Mutating an antibody Fv against a Pannonibacter DUF465 protein

Target, a DUF465 domain-containing protein from Pannonibacter (possibly one domain of it): MHQKLVALRVRHAILDAKIEREARRPHTDTIRLTALKKLRLRLKEQITQVEREFFRKEPRGNGMVRA

Starting antibody Fv: VH: QVQLQQSGAEVKKPGESLKISCKGSGYSFTDNGTGWVRQMPGKGLEWMGIILPRSGFKRYSPSFQGQVTISADKSISTAYMQWSSLKASDTAMYYCARATLAVSPSGGKPSVSFSEIWGQGTMVTVSS VL: DIQMTQSPSTLSASVGDRVTITCRASQSISNYLAWYQQKPGKAPKLLIYQASNLQSGVPSRFSGSESGTEFTLTISSLQPDDFATYYCQQEYSFPFTFGQGTKLEIK

Backbone model:
Amino acid sequence: MHQKLVALRVRHAILDAKIEREARRPHTDTIRLTALKKLRLRLKEQITQVEREFFRKEPRGNGMVRA
Amino acid sequence: QVQLQQSGAEVKKPGESLKISCKGSGYSFTDNGTGWVRQMPGKGLEWMGIILPRSGFKRYSPSFQGQVTISADKSISTAYMQWSSLKASDTAMYYCARATLAVSPSGGKPSVSFSEIWGQGTMVTVSS
Amino acid sequence: DIQMTQSPSTLSASVGDRVTITCRASQSISNYLAWYQQKPGKAPKLLIYQASNLQSGVPSRFSGSESGTEFTLTISSLQPDDFATYYCQQEYSFPFTFGQGTKLEIK
């Protein structure tokens, strides 16, 4: 469970770096940038879904709050 | 040209230390990750771990946790794997591979592929 | 850990045959599945990513598909260059486990 969340966050981190690089290029490829941002949104949605699933399955007594 | 160049073959004795390297060129080393894969003689591929040099994030396979150390030097675009005390069972080919995400050049669907670019491998032989 | 079970372990086939190699995940991995080809003494070569997308430079006789947790690599008409060992790898959850491999031999 936790390991798939970490794997999604790794993808998100690499994707963030690629978006930043593309956005800083002298001649930004806006089609590529838009596609990367759509992928990042999809990853964020997957991360949120997995976070909800983790909270539901493993309730810890340390005041964990659903985001 | 994107490539990963690994350090040369090693012949070691049990108990010795070893650090092998994987140098990335032709791409932004720090904007990507570097993964490591073991292949014992005559056996299949085993995922060992990954490092993201930008943040220093790393993850090991449980089978290798505590057995090896993965690290990177951003200034020379190089990832490392290190053993403090080699065992005969560490005899294997070790590959590094770039962990990345890409979008098609023609603006098509985003492609997500890890391990598209591999180093040539470092053969490590540990024998008495 | 997600286990990837490949079948068959060894496959004997002739040039021109249609061959199918199967990989089953022990749990859902979405489409985070890659296929690799490896020849003796060489690094693995990526063939298929995200279950069904052909990597650039790979011949179109290679294809990948998925149904649930079962993933299939198909070679539509086997060529001499295709005799190798094939691996699947899931990239969904750490550790990114490989299948055991399928050795494709000439018959």
């Amino acid at each position: 469970m936790h390991q798939k969340l970490v794997a999604l966050r790794v993808r998100h981190a690499i994707l963030d770096a690629k978006i930043e690089r593309e956005a800083r290029r002298p001649h930004t490829d806006t089609i590529r940038l838009t596609a990367l941002k759509k992928l990042r949104l999809r990853l964020k949605e997957q991360i949120t879904q997995v976070e909800r699933e983790f909270f539901r399955k493993e309730p810890r007594g340390n005041g964990m709050v659903r985001a | 040209q994107v490539q990963l160049q690994q350090s040369g073959a090693e012949v070691k004795k049990p108990g010795e230390s070893l650090k092998i390297s994987c140098k990335g060129s032709g791409y932004s080393f720090t904007d990507n990750g570097t993964g490591w894969v073991r292949q014992m003689p005559g056996k299949g591929l085993e995922w060992m771990g990954i490092i993201l040099p930008r943040s220093g994030f790393k993850r090991y396979s449980p089978s290798f946790q505590g057995q090896v150390t993965i690290s990177a030097d951003k200034s020379i675009s190089t990832a490392y794997m290190q053993w403090s005390s080699l065992k005969a069972s560490d005899t294997a080919m070790y590959y590094c591979a770039r962990a990345t995400l890409a979008v098609s050049p023609s603006g098509g669907k985003p492609s997500v592929s890890f391990s598209e670019i591999w180093g040539q491998g470092t053969m490590v032989t540990v024998s008495s | 850990d997600i286990q990837m079970t490949q079948s068959p372990s060894t496959l004997s086939a002739s040039v021109g045959d249609r061959v199918t190699i199967t990989c089953r995940a022990s749990q859902s991995i979405s489409n985070y599945l890659a296929w690799y080809q490896q020849k003796p003494g060489k690094a693995p070569k990526l063939l298929i990513y995200q279950a069904s997308n052909l990597q650039s430079g790979v011949p179109s006789r290679f294809s990948g598909s998925e149904s649930g947790t079962e993933f299939t690599l198909t070679i539509s008409s086997l060529q001499p260059d295709d005799f190798a060992t094939y691996y699947c790898q899931q990239e969904y959850s750490f550790p990114f486990t490989f299948g055991q491999g399928t050795k494709l031999e000439i018959k």

The site is a helical surface of the target, running from Q3 to R21 and taking in L36, L39, R42 and Q46. It mixes nonpolar side chains, such as V6, V10 and I14, with basic ones, such as K4, R11 and K18. Binder residues are marked VH or VL and numbered sequentially along each chain, not by an antibody scheme.

Every structure and binding outcome here is computed, not measured. Each step is compared with the working design, the best one up to that point.

Step 1. VH S111, in CDR-H3, has no steady target contact. What's the binding verdict on VH S111→T? Prediction: unfavorable, with much weaker binding. The variant cannot be placed confidently on the target. The contacts offer no explanation, though threonine's branched side chain might disturb the loop.

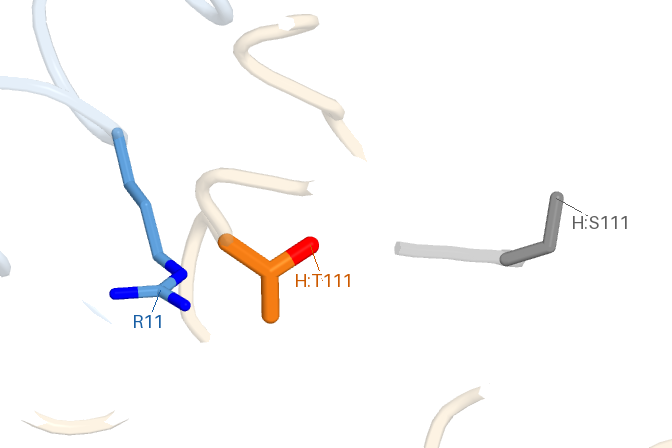
VH S111→T near target R11, overlaid on the earlier pose, with the old side chain gray, the new one orange and target residues blue. Only one of the repeated predictions is pictured each time, with dashes for its possible hydrogen bonds; the text counts only contacts that most of the models share.

Step 2. VH L52 packs against target V10 and I14, and VL F94 against target Q3, V6, A7 and V10. Is VH L52→A + VL F94→A harmful or helpful? Prediction: very harmful, apparently. No reliable pose emerges. Both mutations probably strip cover from the helix's nonpolar face, but their effects cannot be separated.

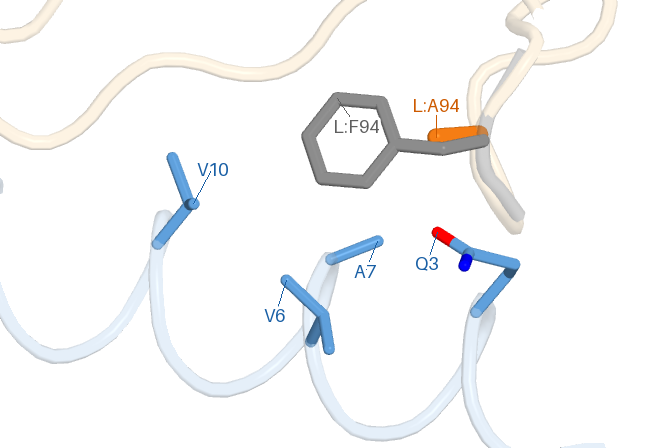
VL F94→A with target Q3, V6, A7 and V10, overlaid on the earlier pose.

Step 3. VL F94, in CDR-L3, lies across target Q3, V6, A7 and V10. If VL F94→P alone were adopted, would it be worth keeping? Prediction: no, binding declines sharply. The pose is uncertain. Proline lacks the phenyl ring's reach and restricts the backbone, and either could matter.

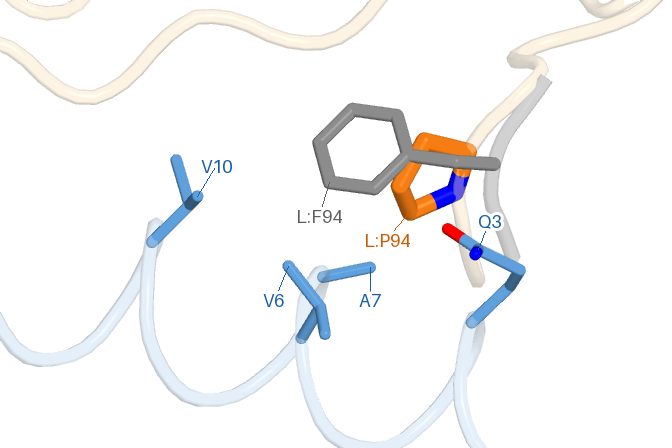
VL F94→P with target Q3, V6, A7 and V10, overlaid on the earlier pose.

Step 4. VH V112 rests against target R11, while VL F94 covers the target's Q3-to-V10 patch. What's the verdict on VH V112→P + VL F94→Y? Prediction: unfavorable, with far weaker binding. No dependable complex is found. Proline may bend CDR-H3, or tyrosine's hydroxyl may suit the largely nonpolar patch poorly.

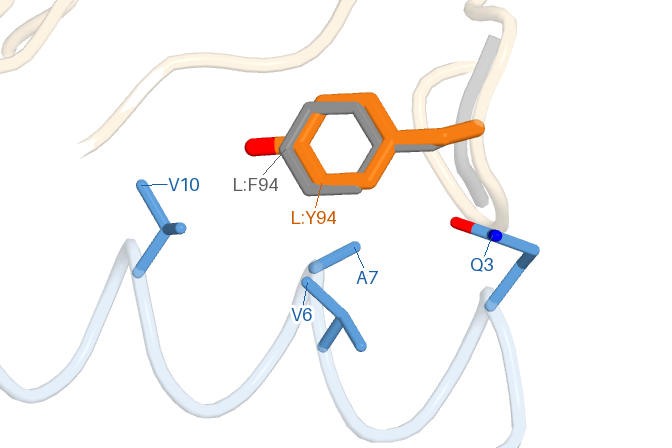
VL F94→Y with target Q3, V6, A7 and V10.

Step 5. VH T100 hydrogen-bonds to target K18. VL Y32 packs against target R11 and hydrogen-bonds to target Q46. Is VH T100→V + VL Y32→R harmful or helpful? Prediction: very harmful, it seems. The docking is unresolved. Valine has no hydroxyl to offer the lysine, and arginine brings positive charge near target R11, so either may be responsible.

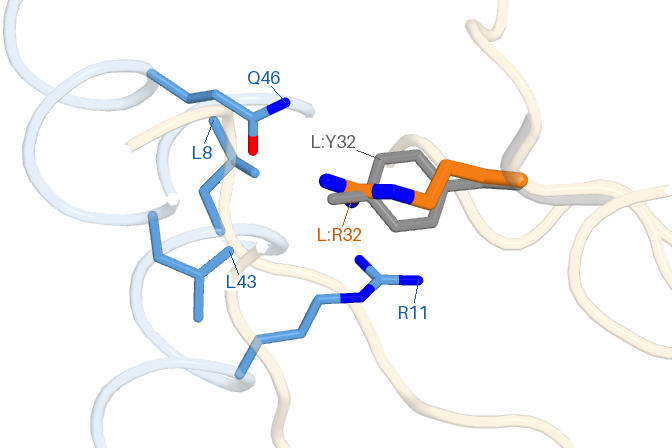
VL Y32→R with target L8, R11, L43 and Q46, overlaid on the earlier pose.

Step 6. VH R59 hydrogen-bonds to target Q3, and VH L101 touches target I14, L15 and K18. Would VH R59→G + VH L101→R be worth keeping? Prediction: no, binding falls steeply. There is no trustworthy pose. Glycine gives up a hydrogen-bonding side chain, while arginine puts charge among nonpolar and basic neighbors. Both are plausible causes.

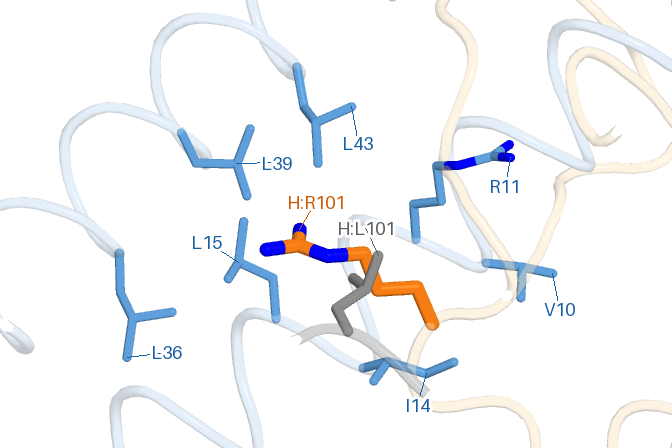
VH L101→R with target R11, I14, L15 and their neighbors, overlaid on the earlier pose.

Step 7. VL E91 hydrogen-bonds to target R11 through its backbone. What's the verdict on VL E91→Q? Prediction: unfavorable, with much weaker binding. The variant has no convincing placement. A backbone bond does not explain this, since glutamine could make it too. The negative charge may help beside this basic surface.

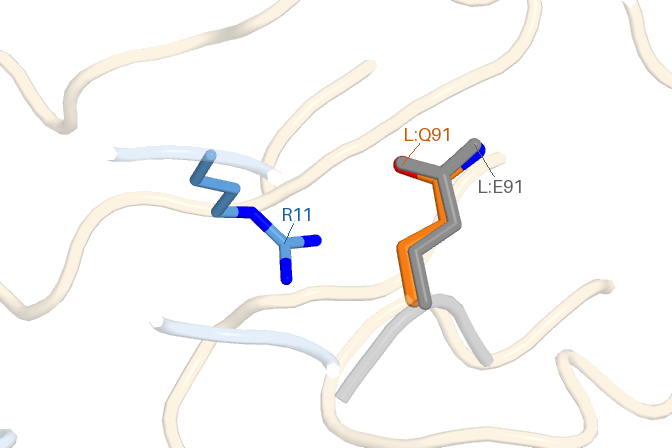
VL E91→Q with target R11, overlaid on the earlier pose.

Step 8. VH R59 hydrogen-bonds to target Q3, whereas VH P105 has no steady contact. Is VH R59→N + VH P105→I harmful or helpful? Prediction: helpful, apparently, and the pair enters the working design. VH N59 keeps the bond to target Q3 and VH I105 reaches target I31, although VH L101 leaves target K18. Less positive charge or added nonpolar contact could explain the gain, and neither mutation can take sole credit.

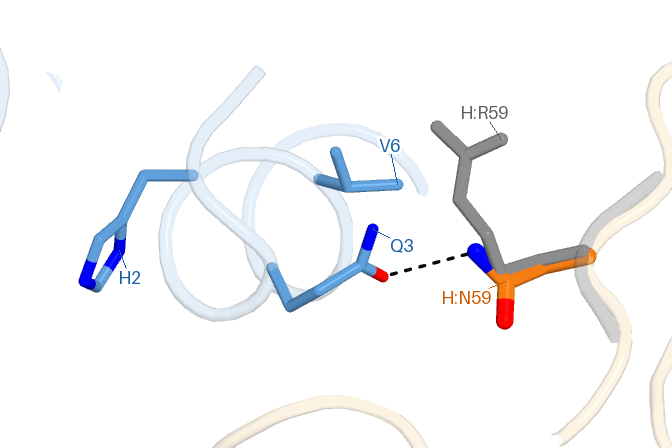
VH R59→N with target H2, Q3 and V6.

Step 9. VH F57 sits against target V6 and V10, and VH N59 bonds to target Q3. Would VH F57→I + VH N59→R be worth keeping? Prediction: no, binding declines greatly. No pose is reliable. Isoleucine may cover the valines less well than a ring does, but the returning arginine confounds the comparison.

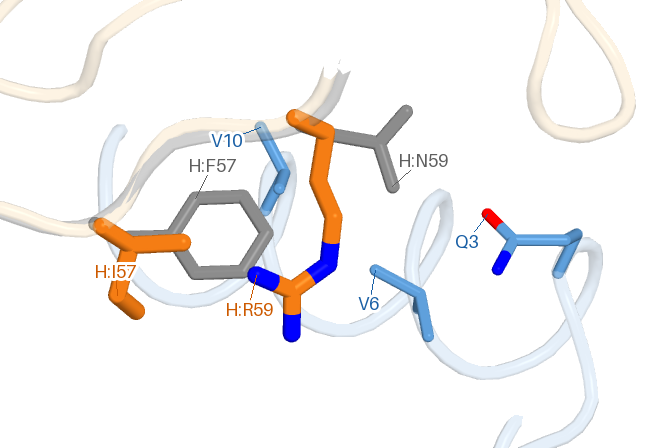
VH F57→I + VH N59→R with target Q3, V6 and V10, overlaid on the earlier pose.

Step 10. VH N59 bonds to target Q3, and VH L101 now contacts target R11, I14 and L15. What's the verdict on VH N59→L + VH L101→H? Prediction: unfavorable, with far weaker binding. VH L59 trades the hydrogen bond for contact with target V6, which VH F57 loses. VH H101 meets target I14, L15 and K18. The missing bond or the more polar histidine may be to blame.

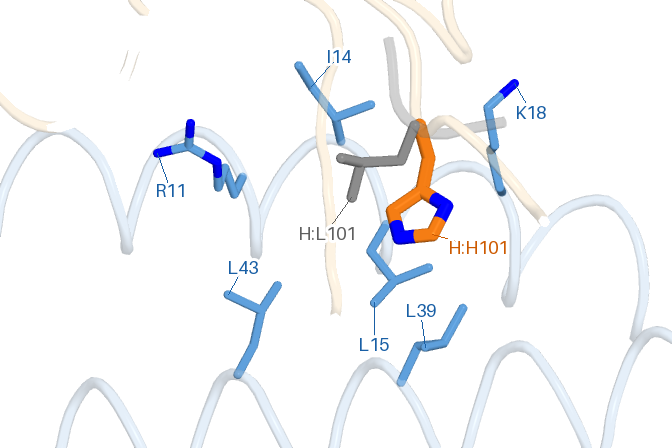
VH L101→H with target R11, I14, L15, K18, L39 and L43.

Step 11. VL F96 packs against target A7. Is VL F96→W harmful or helpful? Prediction: harmful, apparently. Despite its size, tryptophan only grazes target A7, suggesting that the larger ring cannot settle where phenylalanine does.

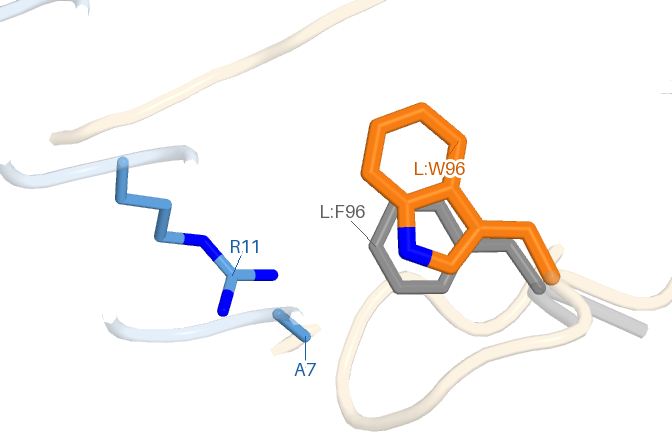
VL F96→W with target A7 and R11.

Step 12. VH T100 hydrogen-bonds to target K18. VL S93 touches target K4 and hydrogen-bonds to its backbone. Would VH T100→Y + VL S93→Q be worth keeping? Prediction: no, binding drops markedly. VH Y100 only brushes target K18, and VL Q93 lies against target Q3 and K4. Both hydrogen bonds vanish, and CDR-H3 contacts shift away from target I31 and L36. Short hydroxyl side chains may fit better at one or both positions.

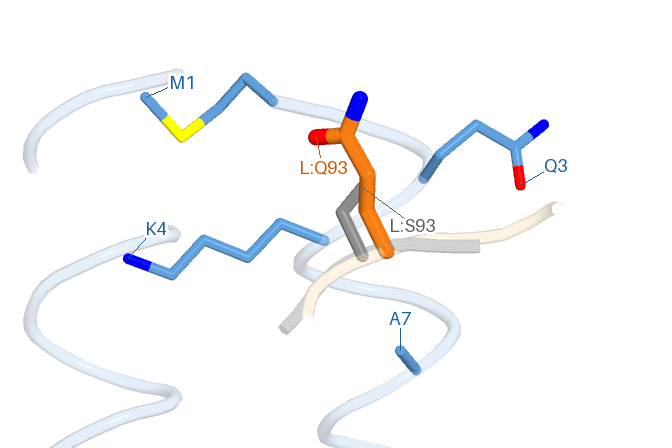
VL S93→Q with target M1, Q3, K4 and A7.

Step 13. VL Y32 lies against target R11 and bonds to target Q46. What's the verdict on VL Y32→E? Prediction: indifferent, with no real change, so tyrosine stays. Glutamate forms a salt bridge with target R11, which perhaps offsets the lost packing and hydrogen bond. Meanwhile VH P110 gains target L43, VH V112 gains target R11, and VH I105 loses target I31.

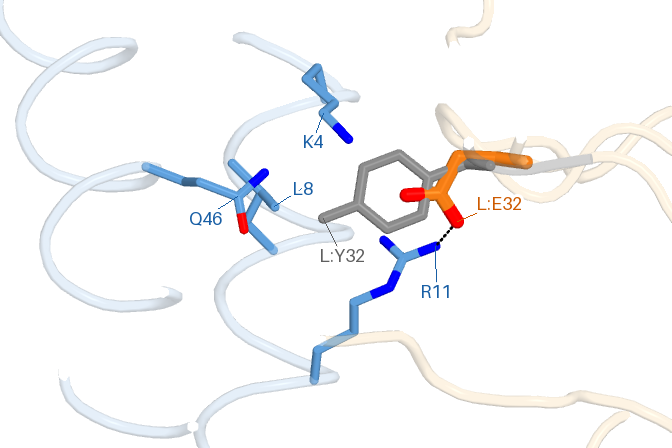
VL Y32→E with target K4, L8, R11 and Q46.

Step 14. VH K109, in CDR-H3, has no steady contact. Is VH K109→R harmful or helpful? Prediction: helpful, apparently, and it joins the working design. Arginine packs against target L39 and R42, its broad, flat tip perhaps outweighing the nearby like charge. The loop's contacts also shift: VH V112 gains target R11 and I14, VH L101 exchanges target R11 and L15 for K18, and VH V103 leaves target L36.

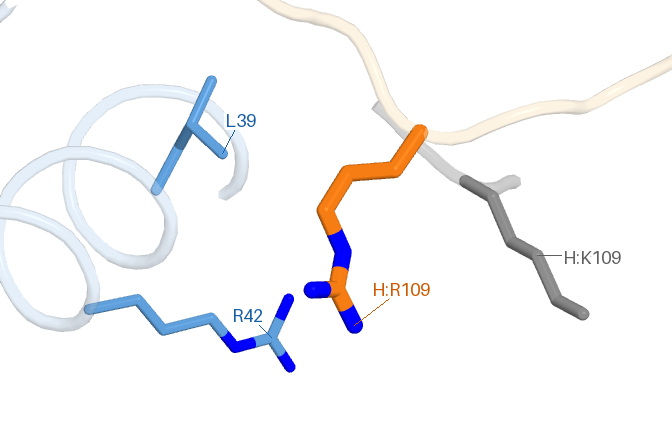
VH K109→R with target L39 and R42, the earlier binder overlaid on the variant's pose.

Step 15. VL Y32 still engages target R11 and Q46. Would VL Y32→D be worth keeping? Prediction: no, binding declines. Aspartate forms a salt bridge with target R11, but the bond to target Q46 goes, and VH R109 slips off target L39. It may be too short to replace tyrosine as glutamate does, though the two are tried in different working designs.

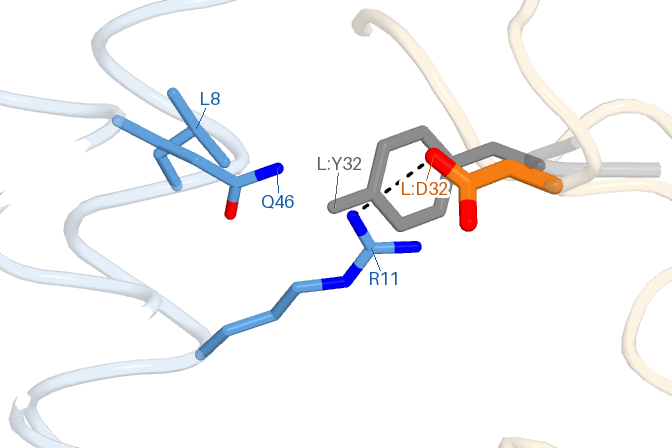
VL Y32→D with target L8, R11 and Q46.

Step 16. VL F94 still covers target Q3, V6, A7 and V10. What's the verdict on VL F94→P in the present working design? Prediction: unfavorable, with much weaker binding. Proline keeps target Q3, V6 and A7 but misses V10. VH N59 loses its bond to target Q3, and VH R109 leaves target L39 and R42. Together with step 3, this suggests that the phenyl ring helps seat the whole interface.

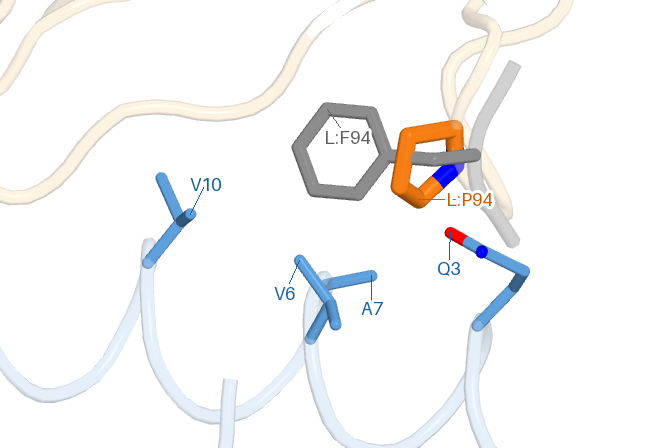
VL F94→P with target Q3, V6, A7 and V10.

Step 17. VH R109 contacts target L39 and R42, and VH F114 contacts target V10 and R11. Is VH R109→K + VH F114→L harmful or helpful? Prediction: harmful, apparently. Neither replacement holds a steady contact. Given step 14, restoring lysine could account for the decline, so leucine's share is unknown.

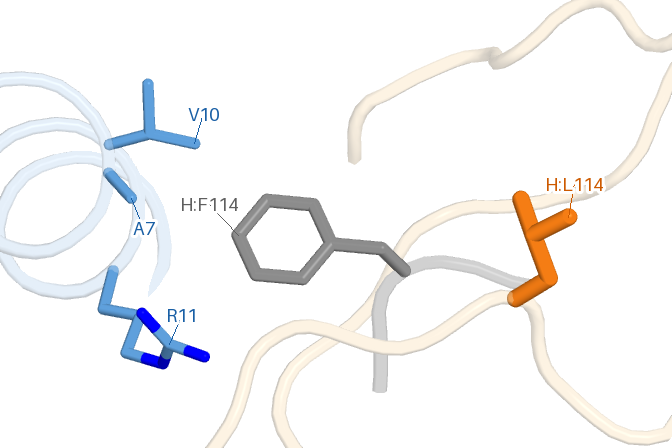
VH F114→L with target A7, V10 and R11.

Step 18. VH R109 packs against target L39 and R42, close to the latter's positive charge. Would VH R109→I be worth keeping? Prediction: no, binding declines. Isoleucine removes the like charge but scarcely reaches target R42, and VH V112 loses target I14. Since lysine also does worse, arginine's length and flat tip seem more important than charge.

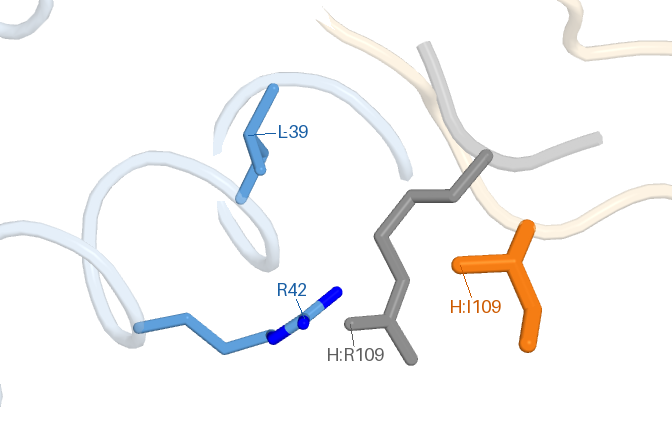
VH R109→I with target L39 and R42.

The best design overall carries VH R59→N + VH P105→I + VH K109→R. It has a confidently modelled interface and is predicted to bind far better than the start.

Final sequence: VH: QVQLQQSGAEVKKPGESLKISCKGSGYSFTDNGTGWVRQMPGKGLEWMGIILPRSGFKNYSPSFQGQVTISADKSISTAYMQWSSLKASDTAMYYCARATLAVSISGGRPSVSFSEIWGQGTMVTVSS VL: DIQMTQSPSTLSASVGDRVTITCRASQSISNYLAWYQQKPGKAPKLLIYQASNLQSGVPSRFSGSESGTEFTLTISSLQPDDFATYYCQQEYSFPFTFGQGTKLEIK

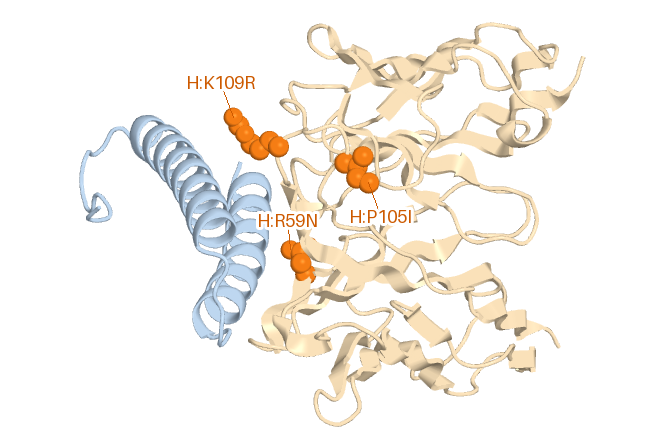
The whole final complex, with the target pale blue, the binder pale orange and side chains that differ from the start as orange spheres.

What does this target want from a binder? The predictions favor nonpolar cover along target V6, A7, V10 and I14, supplied by VL F94, VL F96, VH L52, VH F57, VH V112 and VH F114. The evidence is most direct for phenylalanine at VL 94 and VL 96. Around target R11, they favor glutamate at VL 91 and tyrosine at VL 32, where glutamate does about as well.

At the edges, the favored design uses short polar side chains: VH N59 for target Q3, VL S93 for target K4, and VH N32 and VH T100 for target K18. VH D31 pairs with target R21 and VH R54 with target E20, though neither is tested. Arginine is preferred at VH 109, against target L39 and R42. VH I105 comes along with VH N59 but has no steady contact in the final model.

The predictions argue against proline at VL 94, tryptophan at VL 96, aspartate at VL 32, glutamine at VL 91, and lysine or isoleucine at VH 109. Arginine or histidine in place of VH L101 is suspect, though tried only in pairs. They also favor keeping serine at VH 111, a reminder that a residue without a steady target contact can still matter.